# Designing a minibinder for an actinomycete acetyltransferase

The site on this acetyltransferase from Actinomycetes poses a mixed chemical problem. Aromatic and aliphatic side chains on its helices and strands lie among arginines, carboxylates and backbone groups. A binder has to cover the greasy parts while finding partners for the polar groups it takes away from water.

Target sequence: MEDLRDPLDFGRFVDELVAAALPESPRKPGYVKCTYLWIVEGDVVLGSLAIRHELNDFGLNEGGHIGYSVRPSARRRGHASKALNDALPVARELGISRVLVTCDEDNAGSRATIEKNSGLYEDSRNGKRRYWINTH

Starting binder, 76 residues: VKLLQLKLKKKELILKKASEKAIQYIIANSNGDDDDDDDEKNKIIEFLYDEIEKRIKEIAKKNGKTFPDIFEVVIQ

The predicted pose of the binder on its target:
């Protein structure tokens, strides 16, 4: 077993775990600049949120501007909704007047999160519901 | 709950990049606040967050910092 405290070994360990346990992203969405933020409570990382600075074809049709993840043990406790709300002024400072946020058609938690943040449904594409949220 | 940006020294850049890569994969494959992902995927995601958090705490301790001191408020 490799020493996970070594930064290089940790990076490789993460890559191997992701490759073995999660499906590889089947799409190469093209590079866009992204801001990575952490959802934190006290000494605990509860999740993460990414703001894509612009929409390429993948972002426009599937990923949106903002994606987020709440660790399974912390889900359904309002953390995603708070994080999305707090991300809106960050997106505004990045020059994004309206953010596209998406969720899987069957993702009731994410749908509720987006709608609580005043998401306006536009359409669905590739099994994703697409919503717009004003950042002002 | 706070939304924070991780600030690490140059020597910790590998951990920062590895953590962001893990989160990028997680977000791409399990987006949002729903737990309808399968149990095995959820176990891996939970483990990744545990390991990331543990590693960040170790770096804070090595640098004589508390966990909150390695984060900064997002600045435009």
């Amino acid at each position: 077993m490799e020493d996970l405290r070594d930064p290089l070994d940790f990076g490789r360990f993460v890559d191997e775990l992701v490759a073995a346990a999660l499906p590889e992203s089947p799409r190469k969405p093209g590079y866009v600049k992204c801001t990575y933020l952490w959802i934190v409570e006290g000494d605990v990382v509860l999740g993460s949120l990414a703001i894509r600075h612009e929409l390429n074809d993948f972002g426009l049709n599937e990923g949106g501007h903002i994606g987020y993840s709440v660790r399974p043990s912390a889900r359904r406790r309002g953390h995603a909704s708070k994080a999305l709300n707090d991300a809106l002024p960050v997106a505004r400072e990045l020059g994004i007047s309206r953010v596209l946020v998406t969720c899987d058609e069957d993702n009731a938690g994410s749908r509720a999160t987006i709608e609580k943040n005043s998401g306006l449904y536009e359409d669905s594409r590739n099994g994703k519901r697409r919503y717009w949220i004003n950042t002002h | 709950v706070k939304l924070l940006q991780l600030k690490l020294k140059k020597k910790e850049l590998i951990l920062k990049k590895a953590s962001e890569k893990a989160i990028q994969y997680i977000i791409a494959n399990s987006n949002g606040d729903d737990d309808d992902d399968d149990d095995e995927k959820n176990k891996i995601i939970e483990f990744l967050y545990d390991e990331i958090e543990k590693r960040i705490k170790e770096i804070a301790k090595k640098n004589g910092k508390t966990f909150p001191d390695i984060f900064e408020v997002v600045i435009q």

Every structure and outcome here is computed, so each verdict reflects a prediction rather than a measurement. Replacements are always in the binder, and each variant is compared with the parent sequence, the best design up to that point.

## Y25K/F67P/F71L

If we make Y25K/F67P/F71L, do we lose affinity?

Prediction: Yes, computed affinity falls. In the first helix, K25 still rests on target V18, as the tyrosine did. In the C-terminal loop, P67 loses the phenylalanine's contact with target V45, and L71 only grazes target W38 and V40, which F71 covered. Thinner hydrophobic cover on these strands is a plausible cause.

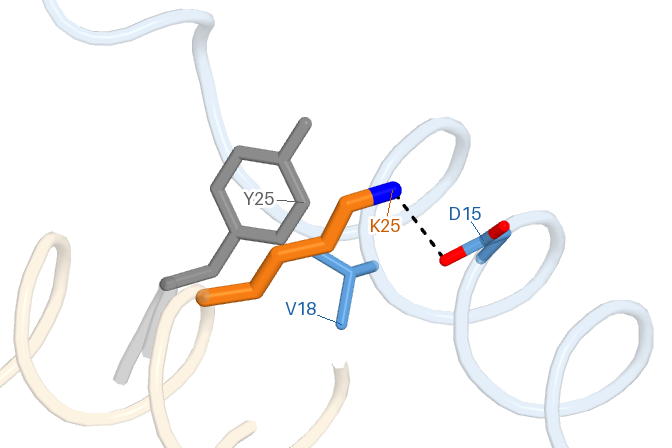
Y25K near target D15 and V18, with the old side chain gray, the new one orange and target residues blue. Throughout, dashed lines are the polar contacts of just the one model drawn; the text counts only contacts that most of the models share.

## D34G/L48V

Does the D34G/L48V variant retain, exceed or fall short of the parent's binding?

Prediction: It retains it. Loop residue 34 gives up a backbone hydrogen bond to target R75 and its packing on N107. In the second helix, V48 meets target F13 where leucine met L17, perhaps an even hydrophobic trade. The parent sequence stays.

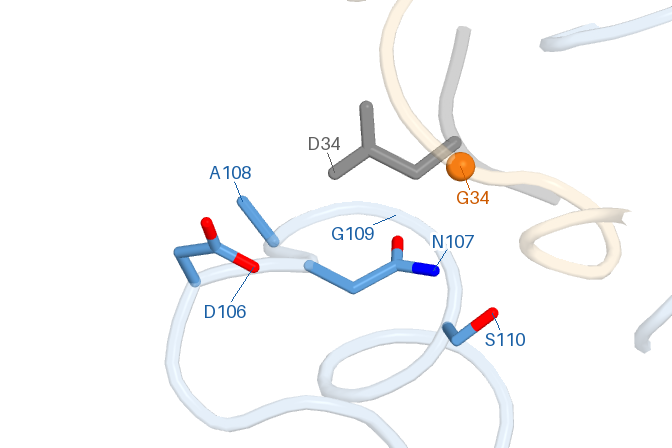
D34G beside target N107, G109 and S110.

## K2I/E53F

Is the K2I/E53F variant predicted to be the better binder?

Prediction: No, it is comparable. Position 2 bonds to target V40 through its strand backbone, which isoleucine does equally well. In the second helix, F53 loses the glutamate's salt bridge to target R71 and hydrogen bond to the V45 backbone. Its packing on target W38 and V45 may compensate. Neither replacement is kept.

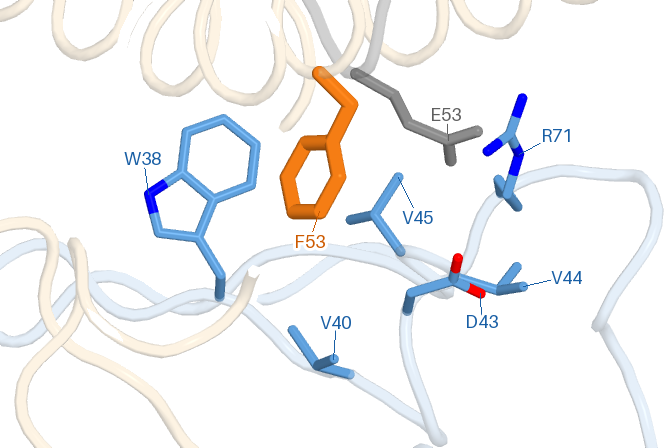
E53F among target W38, V45 and R71.

## I27T/E46H/F67Y

Does making I27T/E46H/F67Y cost us affinity?

Prediction: Yes, modelled affinity drops. T27 stays on target G67 and Y68 and adds a hydrogen bond to R52. H46, however, lacks the carboxylate that paired with target R71 and bonded to S73, and Y67 loses target V45. The binder shifts, breaking the salt bridge from its K21 to target D15. The missing carboxylate is one likely contributor.

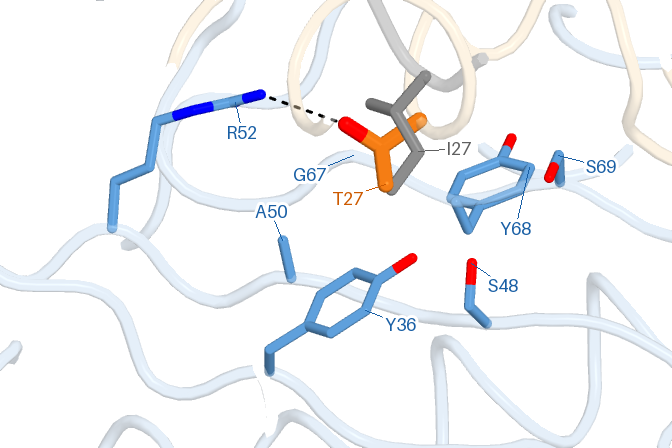
I27T with target R52, G67 and Y68.

## L6F/Q76A

Does L6F/Q76A match, beat or trail the parent's binding?

Prediction: It matches it. F6 makes less contact with target W38 than leucine did, and the terminal A76 lets go of target E93. These loop contacts seem to contribute little, and the parent is unchanged.

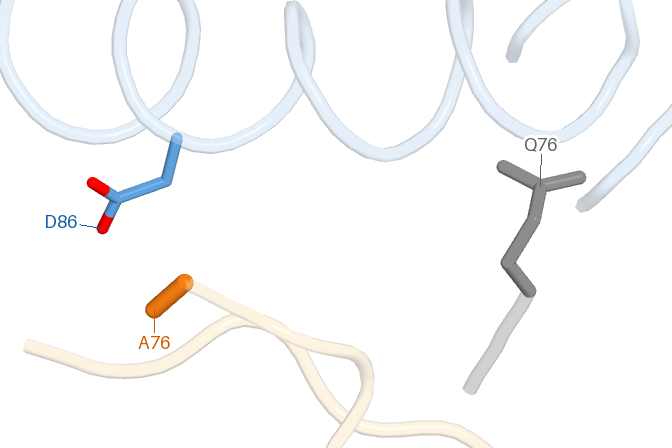
Q76A and target D86, with the old binder laid onto the new pose.

## L4A/G32L/E53S

Is L4A/G32L/E53S expected to bind better than the parent?

Prediction: No, it is expected to bind worse. The binder's L4 paired backbones with target W38 and packed on V40, while alanine holds neither. L32 touches target S69 but loses the glycine's backbone bond to Y68. S53 keeps only the bond to the target V45 backbone. The pose moves, possibly because several anchors loosen together.

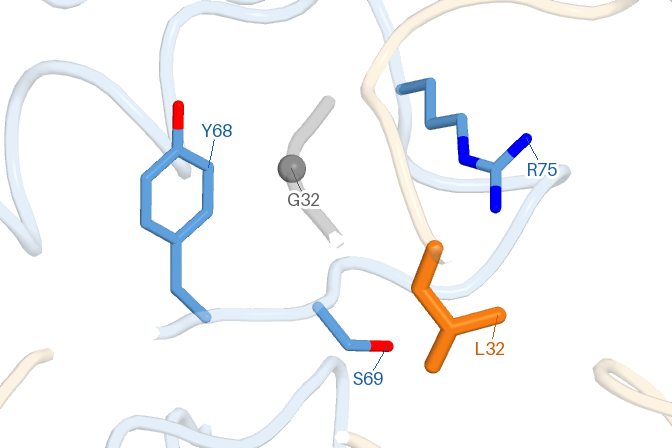
G32L near target Y68, S69 and R75, with the old binder overlaid on the new pose.

## V1I/E53Q/R55K

If we make V1I/E53Q/R55K, do we lose affinity?

Prediction: No, computed affinity holds. The larger I1 adds target I39, K82 and A83 to valine's contacts. Q53 loses the salt bridge to target R71 but keeps the V45 backbone bond. K55 stays on target F10 while losing the arginine's hold on R5. Gains and losses may cancel, and nothing carries forward.

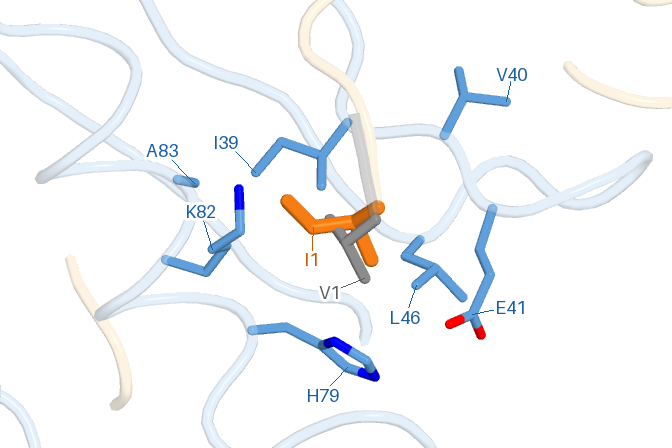
V1I among target I39, E41, H79, K82 and A83.

## E51R/E53I

Does E51R/E53I retain, exceed or fall short of the parent's binding?

Prediction: It retains it. R51 reaches from the second helix to target L4 and F13, where glutamate made little contact. I53 packs on target V45 without any polar bond, again suggesting that the salt bridge to target R71 from this position is dispensable. The parent stays.

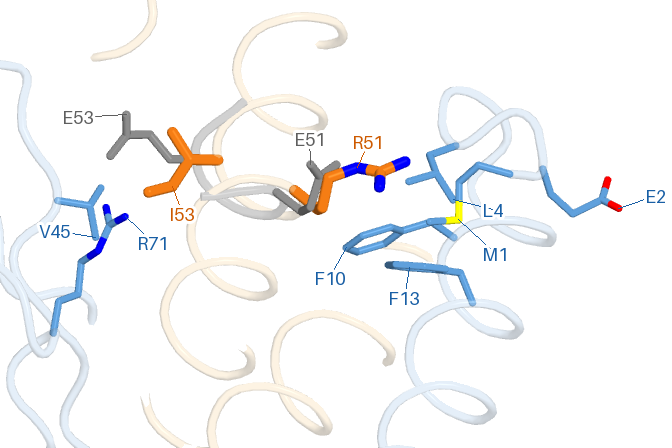
E51R and E53I with target L4, F13, V45 and R71.

## I27K/K57Y

Is the I27K/K57Y variant predicted to be the better binder?

Prediction: No, it is predicted worse. At the end of the first helix, K27 leaves target G67 and Y68 for A50 and brings a positive charge close to R52. Y57 loses the lysine's packing and hydrogen bond at target D43. Repulsion, the lost anchor or both could explain why the binder shifts.

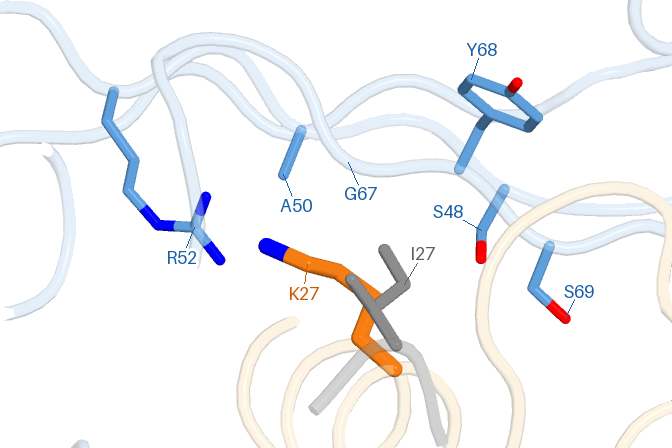
I27K near target A50, R52, G67 and Y68.

## Y25F/D34S/Y49L

Do we give up affinity with Y25F/D34S/Y49L?

Prediction: No, modelled affinity is maintained. F25 spreads from target V18 onto L17 and A21, and S34 keeps the backbone bond to target R75. In the second helix, L49 touches only target R71, losing the tyrosine's packing on V45 and G47 and its bonds to S48 and S69. That network appears replaceable in this combination, but the parent stays.

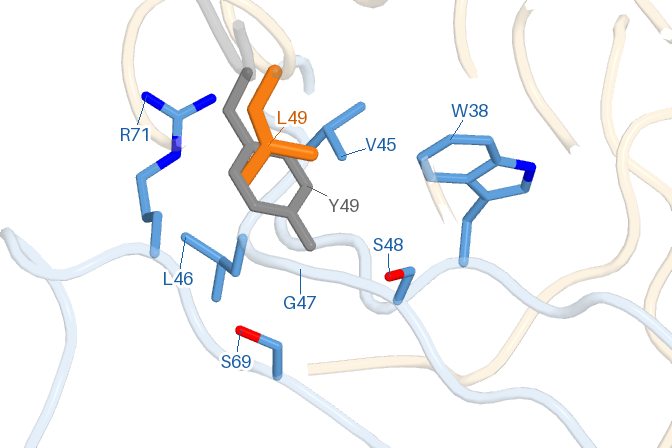
Y49L beside target V45, S48, S69 and R71.

## S19A/E53Q

Does S19A/E53Q match, beat or trail the parent's binding?

Prediction: It beats it, and becomes the parent sequence. Like serine, A19 packs on target W38, but alanine favors a helix and puts no hydroxyl against the ring. Q53 keeps target V44 and V45 without the R71 salt bridge, and binder I75 gains target P89. E53Q brought no gain alongside V1I/R55K, which hints at a role for A19 without isolating it.

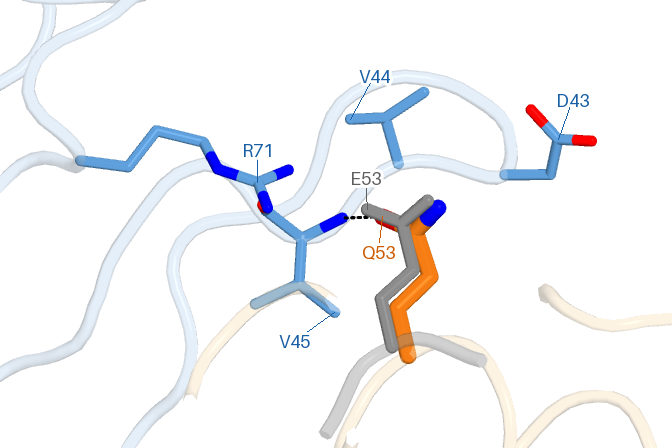
E53Q with target V44, V45 and R71.

## L6E/I45Q/K57M

Is L6E/I45Q/K57M expected to bind better than this parent?

Prediction: No, it is expected to bind worse. E6 loses an already faint contact with target W38. Q45 stays on target P72 and adds a hydrogen bond to R75. M57, being uncharged, cannot keep the salt bridge that lysine makes with target D43 in this parent, and that loss may outweigh the new bond.

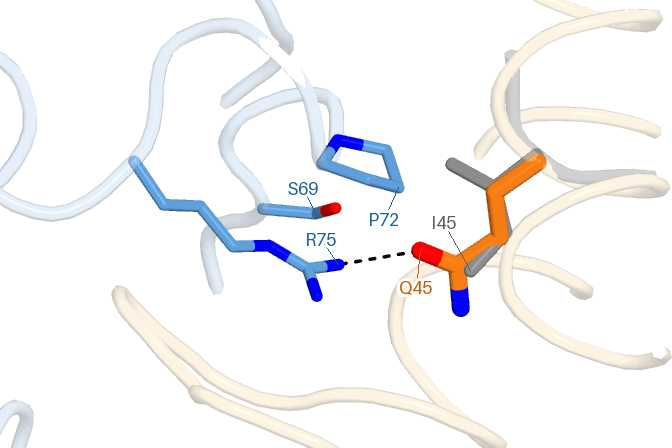
I45Q beside target P72 and R75.

## D33N/L48R/F71Q

If we make D33N/L48R/F71Q, do we lose affinity?

Prediction: Yes, computed affinity falls sharply. N33 moves its backbone bond from target S110 to R75. R48 bonds to the target L4 backbone but brings charge to the patch of F10, F13 and L17, keeping only F10. Q71 abandons target W38 and V40. Polar groups at two greasy contacts probably hurt, though the lost carboxylate at 33 may matter too.

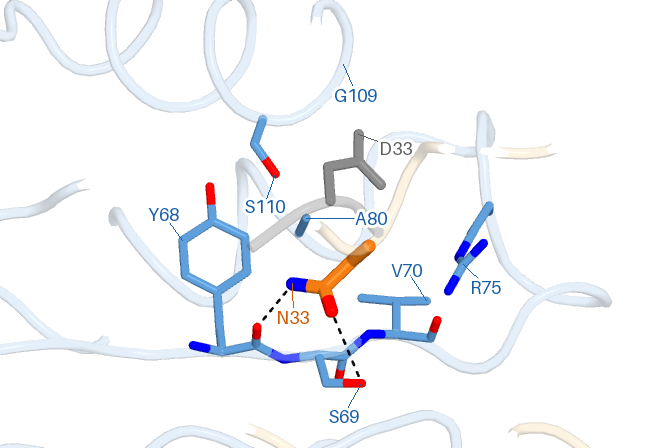
D33N near target R75, A80 and S110.

## A22R/N42M/F71L

Does A22R/N42M/F71L retain, exceed or fall short of the parent's binding?

Prediction: It falls far short. A22 sat against target V14, where there may be no room for arginine, and R22 finds no lasting partner. M42 stays on target P72 but cannot make the asparagine's hydrogen bond to R75. L71 keeps target W38 and loses V40. The binder shifts, and its A19 also leaves target W38.

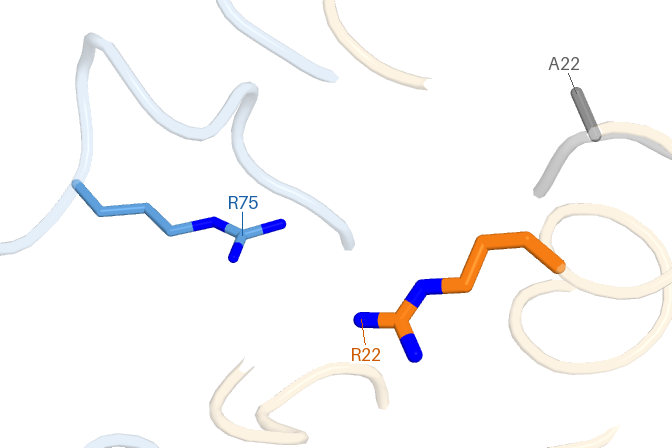
A22R and target R75, with the old binder laid onto the new pose.

## I45T/Y49F/V74P

Is the I45T/Y49F/V74P variant predicted to be the better binder?

Prediction: Yes, it is predicted better, and all three replacements carry forward. T45 still meets target P72, and P74 still meets target L37 and V90. F49 keeps the ring's packing on target V45, G47, S48 and R71 while shedding the tyrosine's hydrogen bonds. Binder Q53 now bonds to target R71. Proline may stiffen the tail, but these similar contacts do not clearly explain the gain.

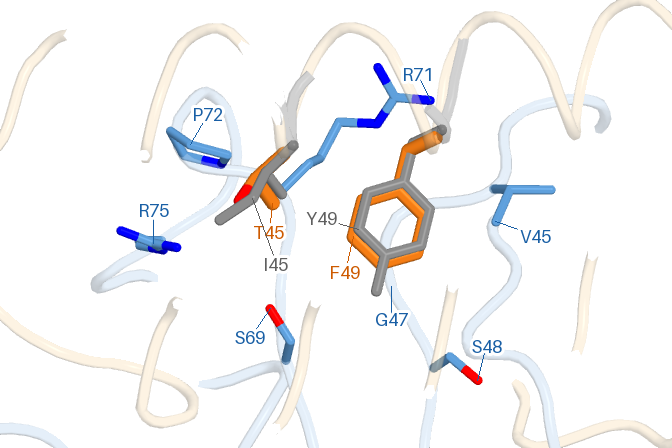
Y49F and I45T with target V45, S48, R71 and P72.

## N31P/L48V/K54R

Does making N31P/L48V/K54R cost us affinity?

Prediction: No, modelled affinity rises, giving a new parent. P31 loses backbone bonds to target N107 and S110, but neighboring S30 and G32 gain bonds to target R75 and V70, perhaps because proline reshapes the loop. V48 largely withdraws from target F10, F13 and L17. Where lysine had no steady partner, R54 bonds to the target L4 backbone and packs on R5, despite their like charges. No one replacement can take the credit.

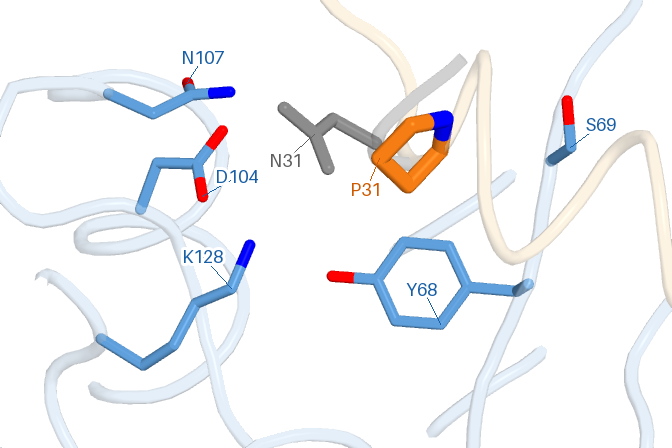
N31P near target Y68, S69 and N107.

## A19S/D34G/T45I

Does A19S/D34G/T45I match, beat or trail the parent's binding?

Prediction: It trails it. S19 only brushes target W38, and I45 meets target P72 just as threonine did. G34 loses target G109, while neighboring D33 loses contacts with target V70 and R76. D34G was tolerated earlier with L48V, so the cost may come from the two reversions or from disturbing the remodelled loop.

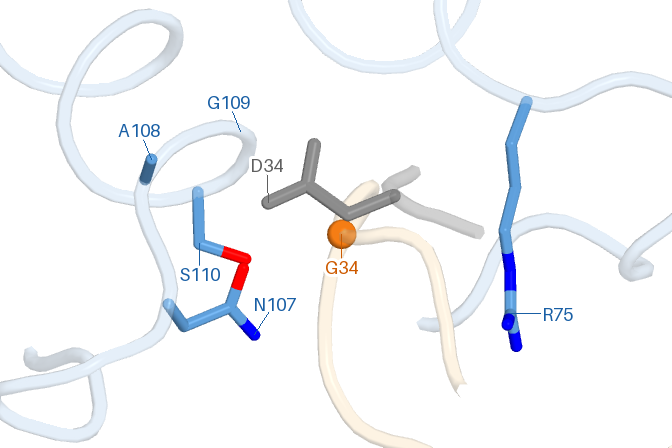
D34G with target R75, N107 and G109.

## V1E/F47L

Is V1E/F47L expected to bind better than the parent?

Prediction: No, it is expected to bind far worse. E1 gains a hydrogen bond to target H79 but leaves the acidic E41. In the second helix, F47 packed on target M1, L4 and F13, whereas leucine only skims F10. The binder shifts and its K21 loses target D15. The missing ring is a plausible cause, though the new charge may contribute.

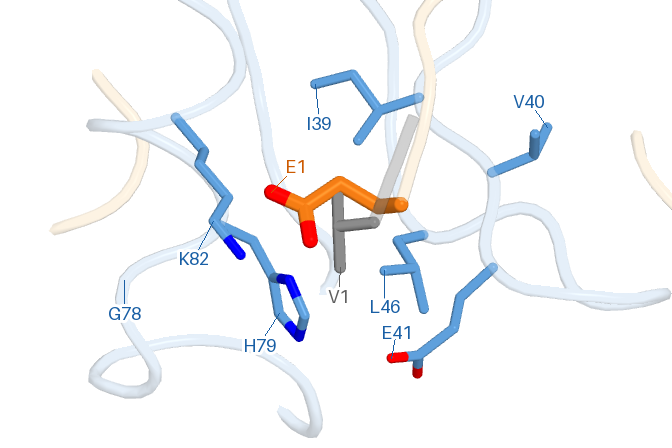
V1E near target E41, H79 and K82.

## What this target wants

The best design overall is the parent reached with N31P/L48V/K54R, which also carries S19A/E53Q and I45T/Y49F/V74P. It is predicted to bind far better than the start, with a confidently modelled interface.

Final sequence: VKLLQLKLKKKELILKKAAEKAIQYIIANSPGDDDDDDDEKNKITEFVFDEIQRRIKEIAKKNGKTFPDIFEVPIQ

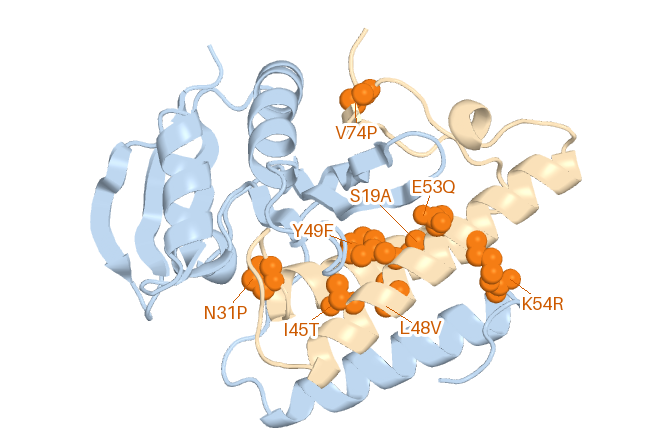
The final complex, with the target pale blue, the binder pale orange and side chains that differ from the start as orange spheres.

Because replacements came in groups, the lessons for single positions are inferences. The predictions favor hydrophobic cover for target W38 and V40, supplied by binder L4 and F71, with backbone pairing from binder positions 2 and 4. They favor small alanines at binder 19 and 22, isoleucine at 27, and phenylalanines at 47 and 49, facing target F13 and V45 respectively.

Among polar contacts, the better models keep binder K21 at target D15, E46 at target R71 and S73, and K57 beside target D43, along with the backbone bonds of the binder loop around P31 and G32. Binder position 53 is more forgiving, accepting glutamine or a hydrophobic side chain.

The predictions argue against losing the rings at binder 47 and 71, putting arginine at 22 or 48, placing a positive charge beside target R52, and trading established packing or salt bridges for an extra hydrogen bond.